Client: The target is the bacterial plasmid maintenance system killer protein: MHIGTFRHRGLKRLYEDDDGSLLPAGSVRKLKAILAALQFADNLSQVQTVPGWKLHPLRGGRKGQYSITVTGNWRVTFTFKGNVVTDLNFEDYH

The starting nanobody, numbered sequentially, is: QVQLVESGGGLVQPGRSLRLSCAASGYNIRLYYTAWYRQAPGKQRELVASIILAAIKNYADSVKGRFTISRDNGKNTVYLQMNSLKPEDTAVYYCNVNKGDYWGQGTQVTVSS

The two are predicted to dock like this:
Amino acid sequence: MHIGTFRHRGLKRLYEDDDGSLLPAGSVRKLKAILAALQFADNLSQVQTVPGWKLHPLRGGRKGQYSITVTGNWRVTFTFKGNVVTDLNFEDYH
Amino acid sequence: QVQLVESGGGLVQPGRSLRLSCAASGYNIRLYYTAWYRQAPGKQRELVASIILAAIKNYADSVKGRFTISRDNGKNTVYLQMNSLKPEDTAVYYCNVNKGDYWGQGTQVTVSS
């Protein structure tokens, strides 16, 4: 798999520069692990094996997107097509 | 430049164990992904095990239950614990970091009576 695009500037900075300053300090370690998994895993099935991440597809108007739990209501979301991760976002889920 | 040093190989009897080490060094090296590969004479290099940070581990079917990949926190070192070794495990073992194109000399594992 590989990472193509970001919606979230703080995630992009963490990925490109190893700089978590635009992210909650308590989440930076887990966000690094999620980014490494999305970059280096062979497929989403390997990512799905991580307990507590609750990787799952989204429905309705968000069909084609996936969600990974970070903490509380906060999620990493992304589009996945052709083994490419796009539109990576870090958002509060309601 | 990334430098990779594999170690821990040797000649052992079937059923015995070995522990391989992959030590990575170089400018600004971070071990996000490490994989062990092996290559027997006349065969293509094949993936044996991989680890993403300390979270996601994957194994070839031929080694599941016998081999364990692990990472040392605080060191740039990844290990392959190889238990219940078989003659079919005989190969040169290589490590690879971050799916780069850097390959060391490898470490020879020979399993024979």

Consultant: Every structure and binding outcome here is computed, not measured.

Client: Is binding enhanced by the Tyr32Leu + Thr34Met + Ala55Leu variant?

Consultant: Yes, greatly enhanced in the prediction, so this becomes the parent sequence. In CDR2, Leu55 reaches the target's Trp53, where alanine made no lasting contact. In CDR1, Leu32 keeps tyrosine's contact with target Phe40 but loses Ala36, while position 34 stays off the interface. The added hydrophobic packing may explain the gain, though no substitution is tested alone.

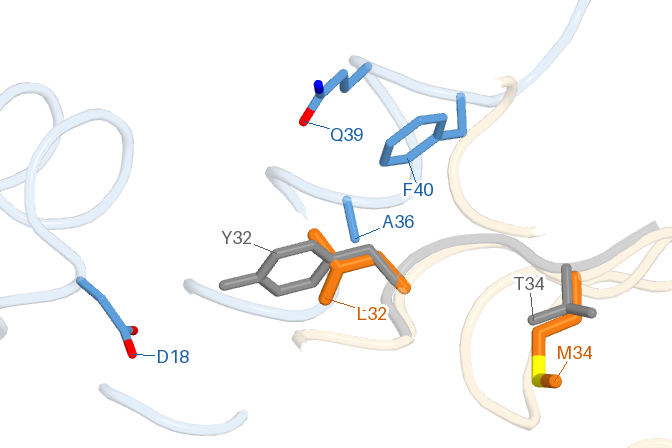
Tyr32Leu and Thr34Met near target Ala36 and Phe40, with old side chains gray, new ones orange and target residues blue. Here and below, any dashes link polar atoms that lie close in one sampled model; only those that persist from model to model count as bonds in the text.

Client: How does Leu32Tyr + Asn98Lys rank against the parent sequence?

Consultant: Below it, as modelled. Tyr32 regains target Ala36, and Lys98 in CDR3 still touches Phe40. However, the binder's Lys99 loses its packing and backbone hydrogen bond with Phe40 and its salt bridge to target Asp42, perhaps disturbed by the new charge next door. Binder Arg30 also nears the like-charged target Lys32.

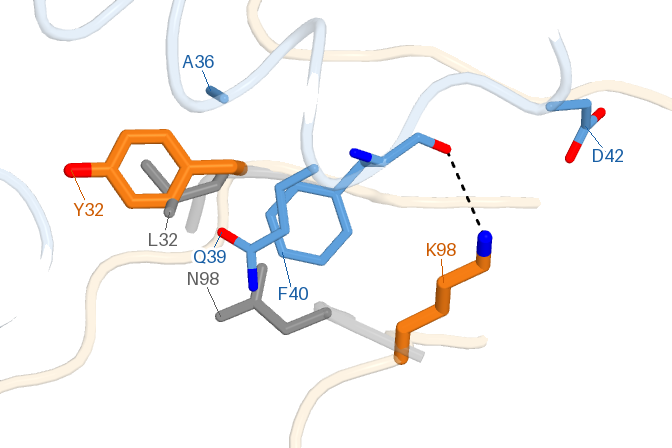
Leu32Tyr and Asn98Lys with target Ala36, Phe40 and Asp42.

Client: How does Tyr33Phe + Leu55Arg + Lys99Thr alter recognition of the target?

Consultant: Predicted recognition worsens sharply, and no reliable pose emerges. In the parent sequence, Tyr33 meets target Phe40, Leu55 meets Trp53, and Lys99 pairs with Asp42. Threonine cannot form that salt bridge, and arginine brings charge to a hydrophobic contact; either could matter.

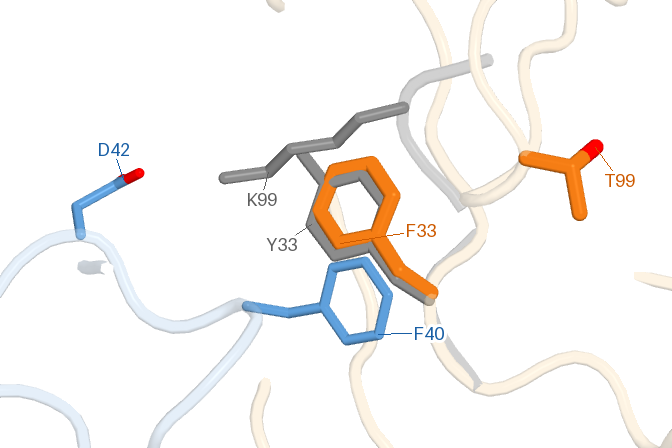
Lys99Thr and Tyr33Phe laid onto the earlier pose, beside target Phe40 and Asp42.

Client: Is Leu53Tyr + Ile56Tyr + Asn98Phe a help, a hindrance, or neither?

Consultant: A major hindrance, by the prediction. Tyr53 trades target Ala36 for Arg29, Tyr56 adds a hydrogen bond to the Gln46 backbone, and Phe98 stays against Phe40. But the binder shifts: its Arg30 loses the salt bridge to target Asp18, and its Leu32 slips from Phe40 to Ala36. Three aromatic rings may be too bulky here.

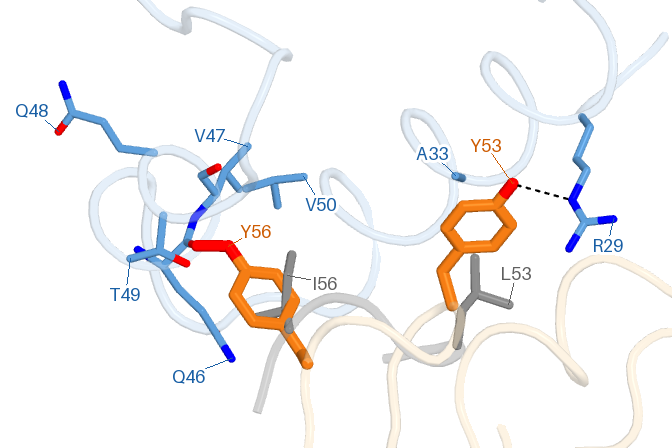
Ile56Tyr and Leu53Tyr with target Arg29, Ala33, Gln46 and Val50.

Client: Is Ile52Phe + Leu55Gly a favourable change?

Consultant: No, it is predicted to be highly unfavourable, with no dependable placement of the binder. Ile52 normally nestles among target Ala36, Ala37, Phe40 and Ala41, where a rigid ring may not fit. Glycine also removes the side chain that reaches target Trp53.

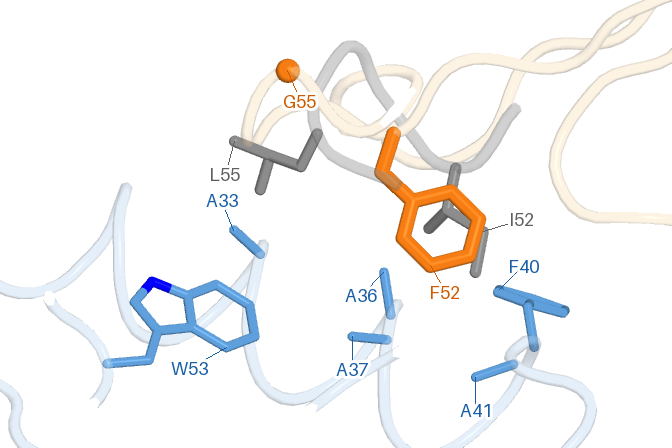
Ile52Phe and Leu55Gly near target Ala36, Ala37, Phe40 and Trp53.

Client: Does Arg30Thr + Asn98Leu improve complementarity at the interface?

Consultant: No, computed binding is much worse, and the pose is uncertain. Threonine gives up the salt bridge to target Asp18, while leucine replaces a small polar residue against Phe40. This pair alone cannot tell us which matters more.

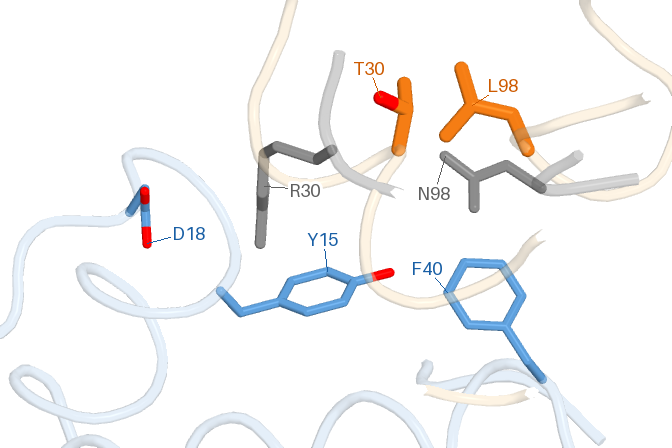
Arg30Thr and Asn98Leu with target Tyr15, Asp18 and Phe40.

Client: Does Arg30Gly + Leu32Val + Tyr33Lys enhance binding?

Consultant: No, predicted binding is greatly diminished. Gly30 loses target Asp18, while Val32 and Lys33 both still touch Phe40, and Lys33 gains a salt bridge to Asp42. Yet binder Ile52 leaves target Ala36 and Ala37, and Lys99 loses its hydrogen bond. The new charge pair apparently cannot offset a loosened core.

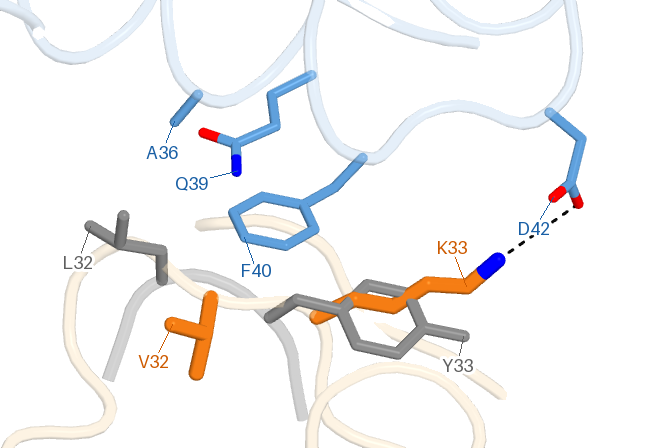
Leu32Val and Tyr33Lys near target Ala36, Phe40 and Asp42.

Client: Where does Ile56Val + Asn58Gly rank?

Consultant: Far below the parent sequence in the prediction. Valine, one carbon shorter, keeps target Gln46 but no longer reaches Val50, and Gly58 only grazes Gln46, which asparagine rested against. This edge of CDR2 seems to need enough side chain to span the gap.

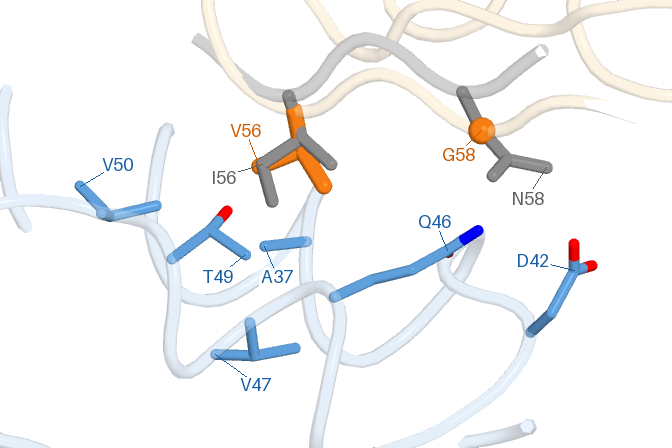
Ile56Val and Asn58Gly with target Gln46 and Val50.

Client: What does Ile52Met + Ile56Met + Asn98Asp do to recognition?

Consultant: Modelled recognition worsens greatly, with no convincing pose. Methionine is hydrophobic but flexible and unbranched, so it may reproduce isoleucine's fit poorly around target Ala37 and Val50. Aspartate also places negative charge where Asn98 meets Phe40.

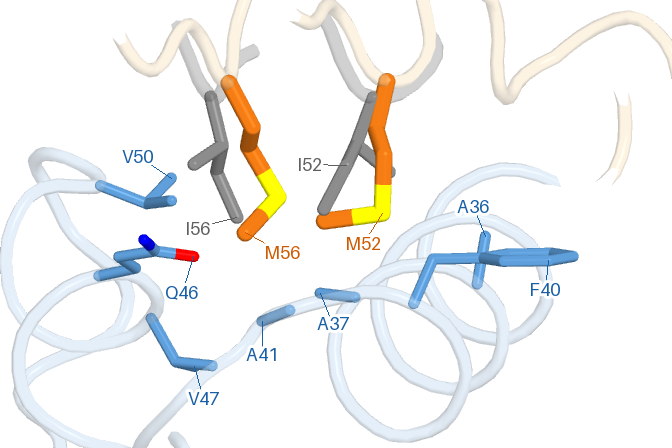
Ile52Met and Ile56Met laid onto the earlier pose, near target Ala37, Phe40 and Val50.

Client: What is your verdict on Tyr33His + Leu53Gly?

Consultant: A large predicted hindrance. His33 still meets target Phe40, though with a smaller ring, and Gly53 abandons leucine's contacts with target Ala33 and Ala36. Binder Leu32 picks up Ala36, but that probably cannot replace the lost packing along the helix.

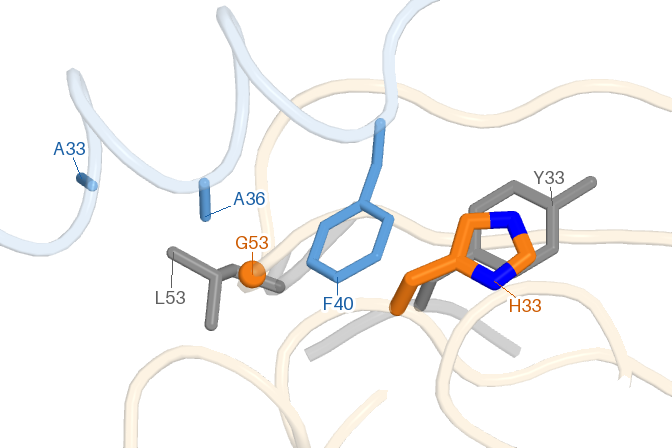
Tyr33His and Leu53Gly with target Ala33, Ala36 and Phe40.

Client: Could you say whether Arg30Ser + Leu31Ile + Lys57Ser is favourable?

Consultant: Yes, it is predicted to be favourable, and it becomes the parent sequence. Ser30 gives up the salt bridge to target Asp18, so that pairing is dispensable here. Positions 31 and 57 make no persistent contact before or after, while binder Leu32 gains target Ala36. CDR1 may settle better, but the contacts explain little.

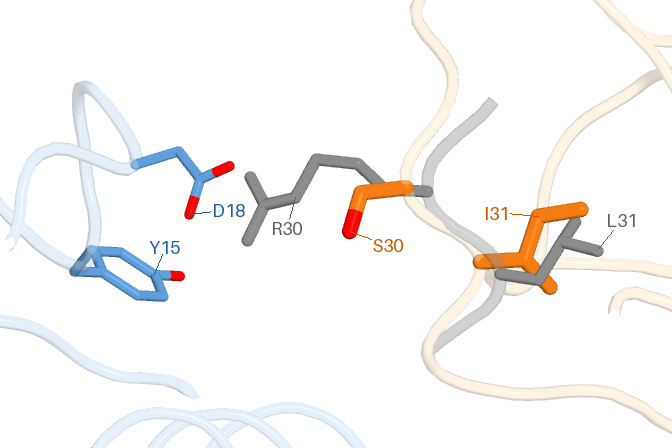
Arg30Ser and Leu31Ile near target Tyr15 and Asp18.

Client: Does Leu32His + Leu53Tyr + Leu55Arg improve complementarity?

Consultant: No, expected binding worsens greatly, although the contacts persist. His32 touches target Ala36 and Phe40, Tyr53 keeps Ala33 and Ala36 and adds Lys32, and Arg55 lies against Trp53. Presumably these more polar side chains suit the hydrophobic surface less well than leucines.

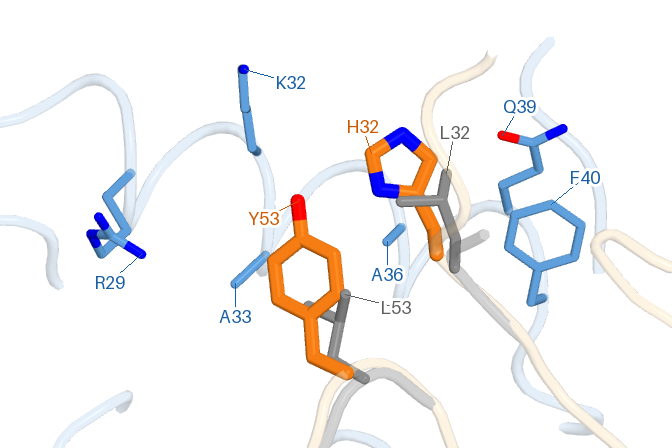
Leu53Tyr and Leu32His with target Lys32, Ala33, Ala36 and Phe40.

Client: Is binding enhanced by Tyr33Leu + Ile52Phe?

Consultant: No, it is computed to fall steeply, leaving no trustworthy pose. Both original residues press against target Phe40. Removing the ring at 33 while adding one at 52 may spoil the fit around it and the nearby alanines.

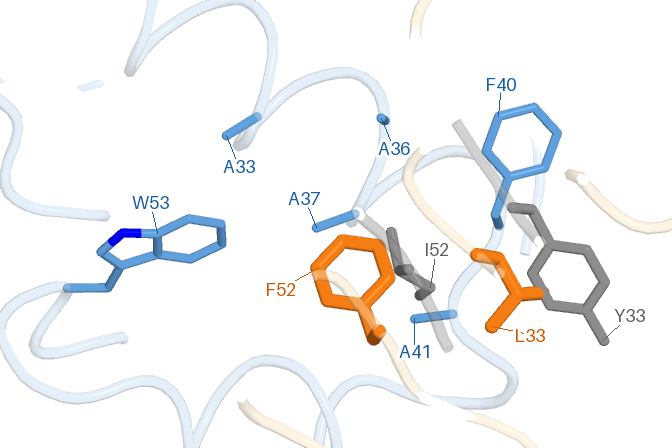
Ile52Phe and Tyr33Leu near target Ala36, Ala37, Phe40 and Ala41.

Client: How should Asn98Asp + Lys99Gly be ranked?

Consultant: Far below the parent sequence, with no settled pose predicted. Glycine removes the side chain that lies along target Phe40 and pairs with Asp42. Aspartate adds negative charge, so this part of CDR3 may now repel that acidic target residue.

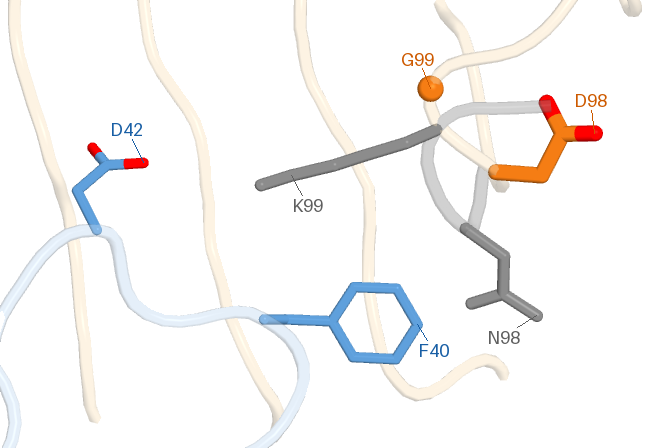
Lys99Gly and Asn98Asp laid onto the earlier pose, beside target Phe40 and Asp42.

Client: How does Ile52Phe + Asn98Asp affect recognition?

Consultant: Predicted recognition is much worse, and the binder's placement is unresolved. Both positions border target Phe40, so crowding and misplaced charge are plausible causes. Each substitution fares badly in every combination tried, but neither appears alone.

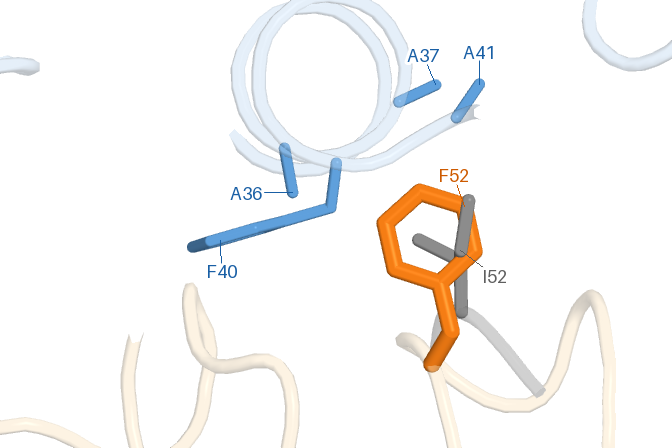
Ile52Phe among target Ala36, Ala37, Phe40 and Ala41.

Client: Does Asn28Pro + Ile29Gly help or hinder?

Consultant: It helps, according to the prediction, and becomes the parent sequence. Neither CDR1 position holds a target contact before or after, so contacts do not explain the gain. Proline restricts the backbone and glycine permits unusual turns, which might favour a useful loop shape.

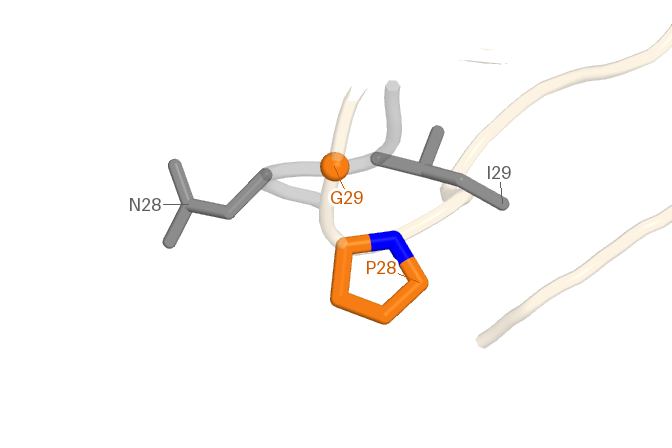
Asn28Pro and Ile29Gly, with the old binder laid onto the new pose and no target residue close enough to draw.

Client: Is Tyr33Ser + Ile52Pro favourable?

Consultant: No, unfavourable as modelled. Ser33 still touches target Phe40, but Pro52 only brushes it and loses isoleucine's alanine contacts. The binder shifts, and its Ser30 gains hydrogen bonds to target Leu14, Tyr15 and Asp18. Meanwhile, binder Leu55 leaves target Val50 and Trp53, and Ile56 leaves Gln46. The polar gains seem not to repay the lost packing.

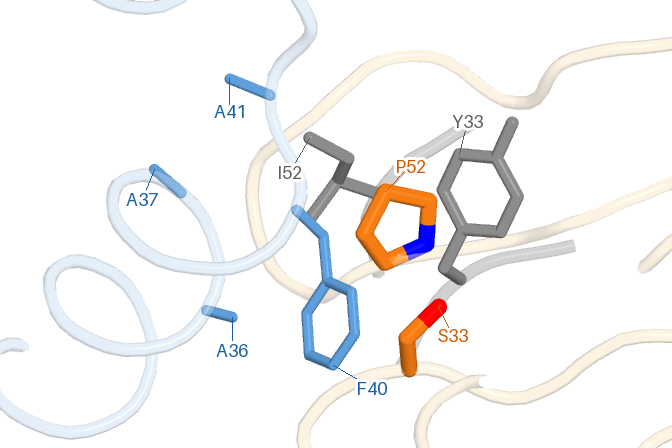
Ile52Pro and Tyr33Ser with target Ala36, Ala37, Phe40 and Ala41.

Client: Which design is best overall?

Consultant: The one combining Tyr32Leu + Thr34Met + Ala55Leu, Arg30Ser + Leu31Ile + Lys57Ser and Asn28Pro + Ile29Gly. It has a confidently modelled interface and is predicted to bind far better than the start.

Its sequence is: QVQLVESGGGLVQPGRSLRLSCAASGYPGSILYMAWYRQAPGKQRELVASIILALISNYADSVKGRFTISRDNGKNTVYLQMNSLKPEDTAVYYCNVNKGDYWGQGTQVTVSS

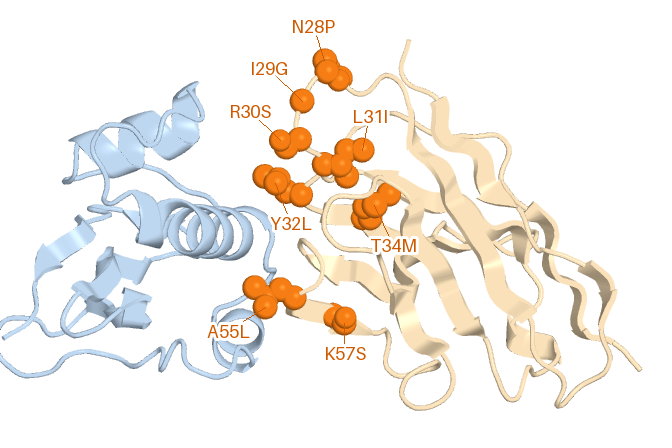
The final complex, with the target pale blue, the binder pale orange and side chains that differ from the start as orange spheres.

Client: What does this target want from a binder?

Consultant: The predictions favour a close hydrophobic fit around target Phe40, which is surrounded by binder Leu32, Tyr33, Ile52, Asn98 and Lys99. They favour branched aliphatic side chains across CDR2: Ile52 and Leu53 on the target's alanine-rich helix, Leu55 on Val50 and Trp53, and Ile56 on Gln46 and Val50, with Asn58 also covering Gln46. The best design keeps an aromatic ring at 33, a small neutral residue at 98, and a lysine at 99 that hydrogen-bonds to the Phe40 backbone and pairs with Asp42. The salt bridge to target Asp18 is optional.

They disfavour aromatic bulk in CDR2, shortening its contact residues, charge at 55 or 98, and polar contacts gained at the expense of packing. Because substitutions always come in groups, these preferences for individual positions remain inferences.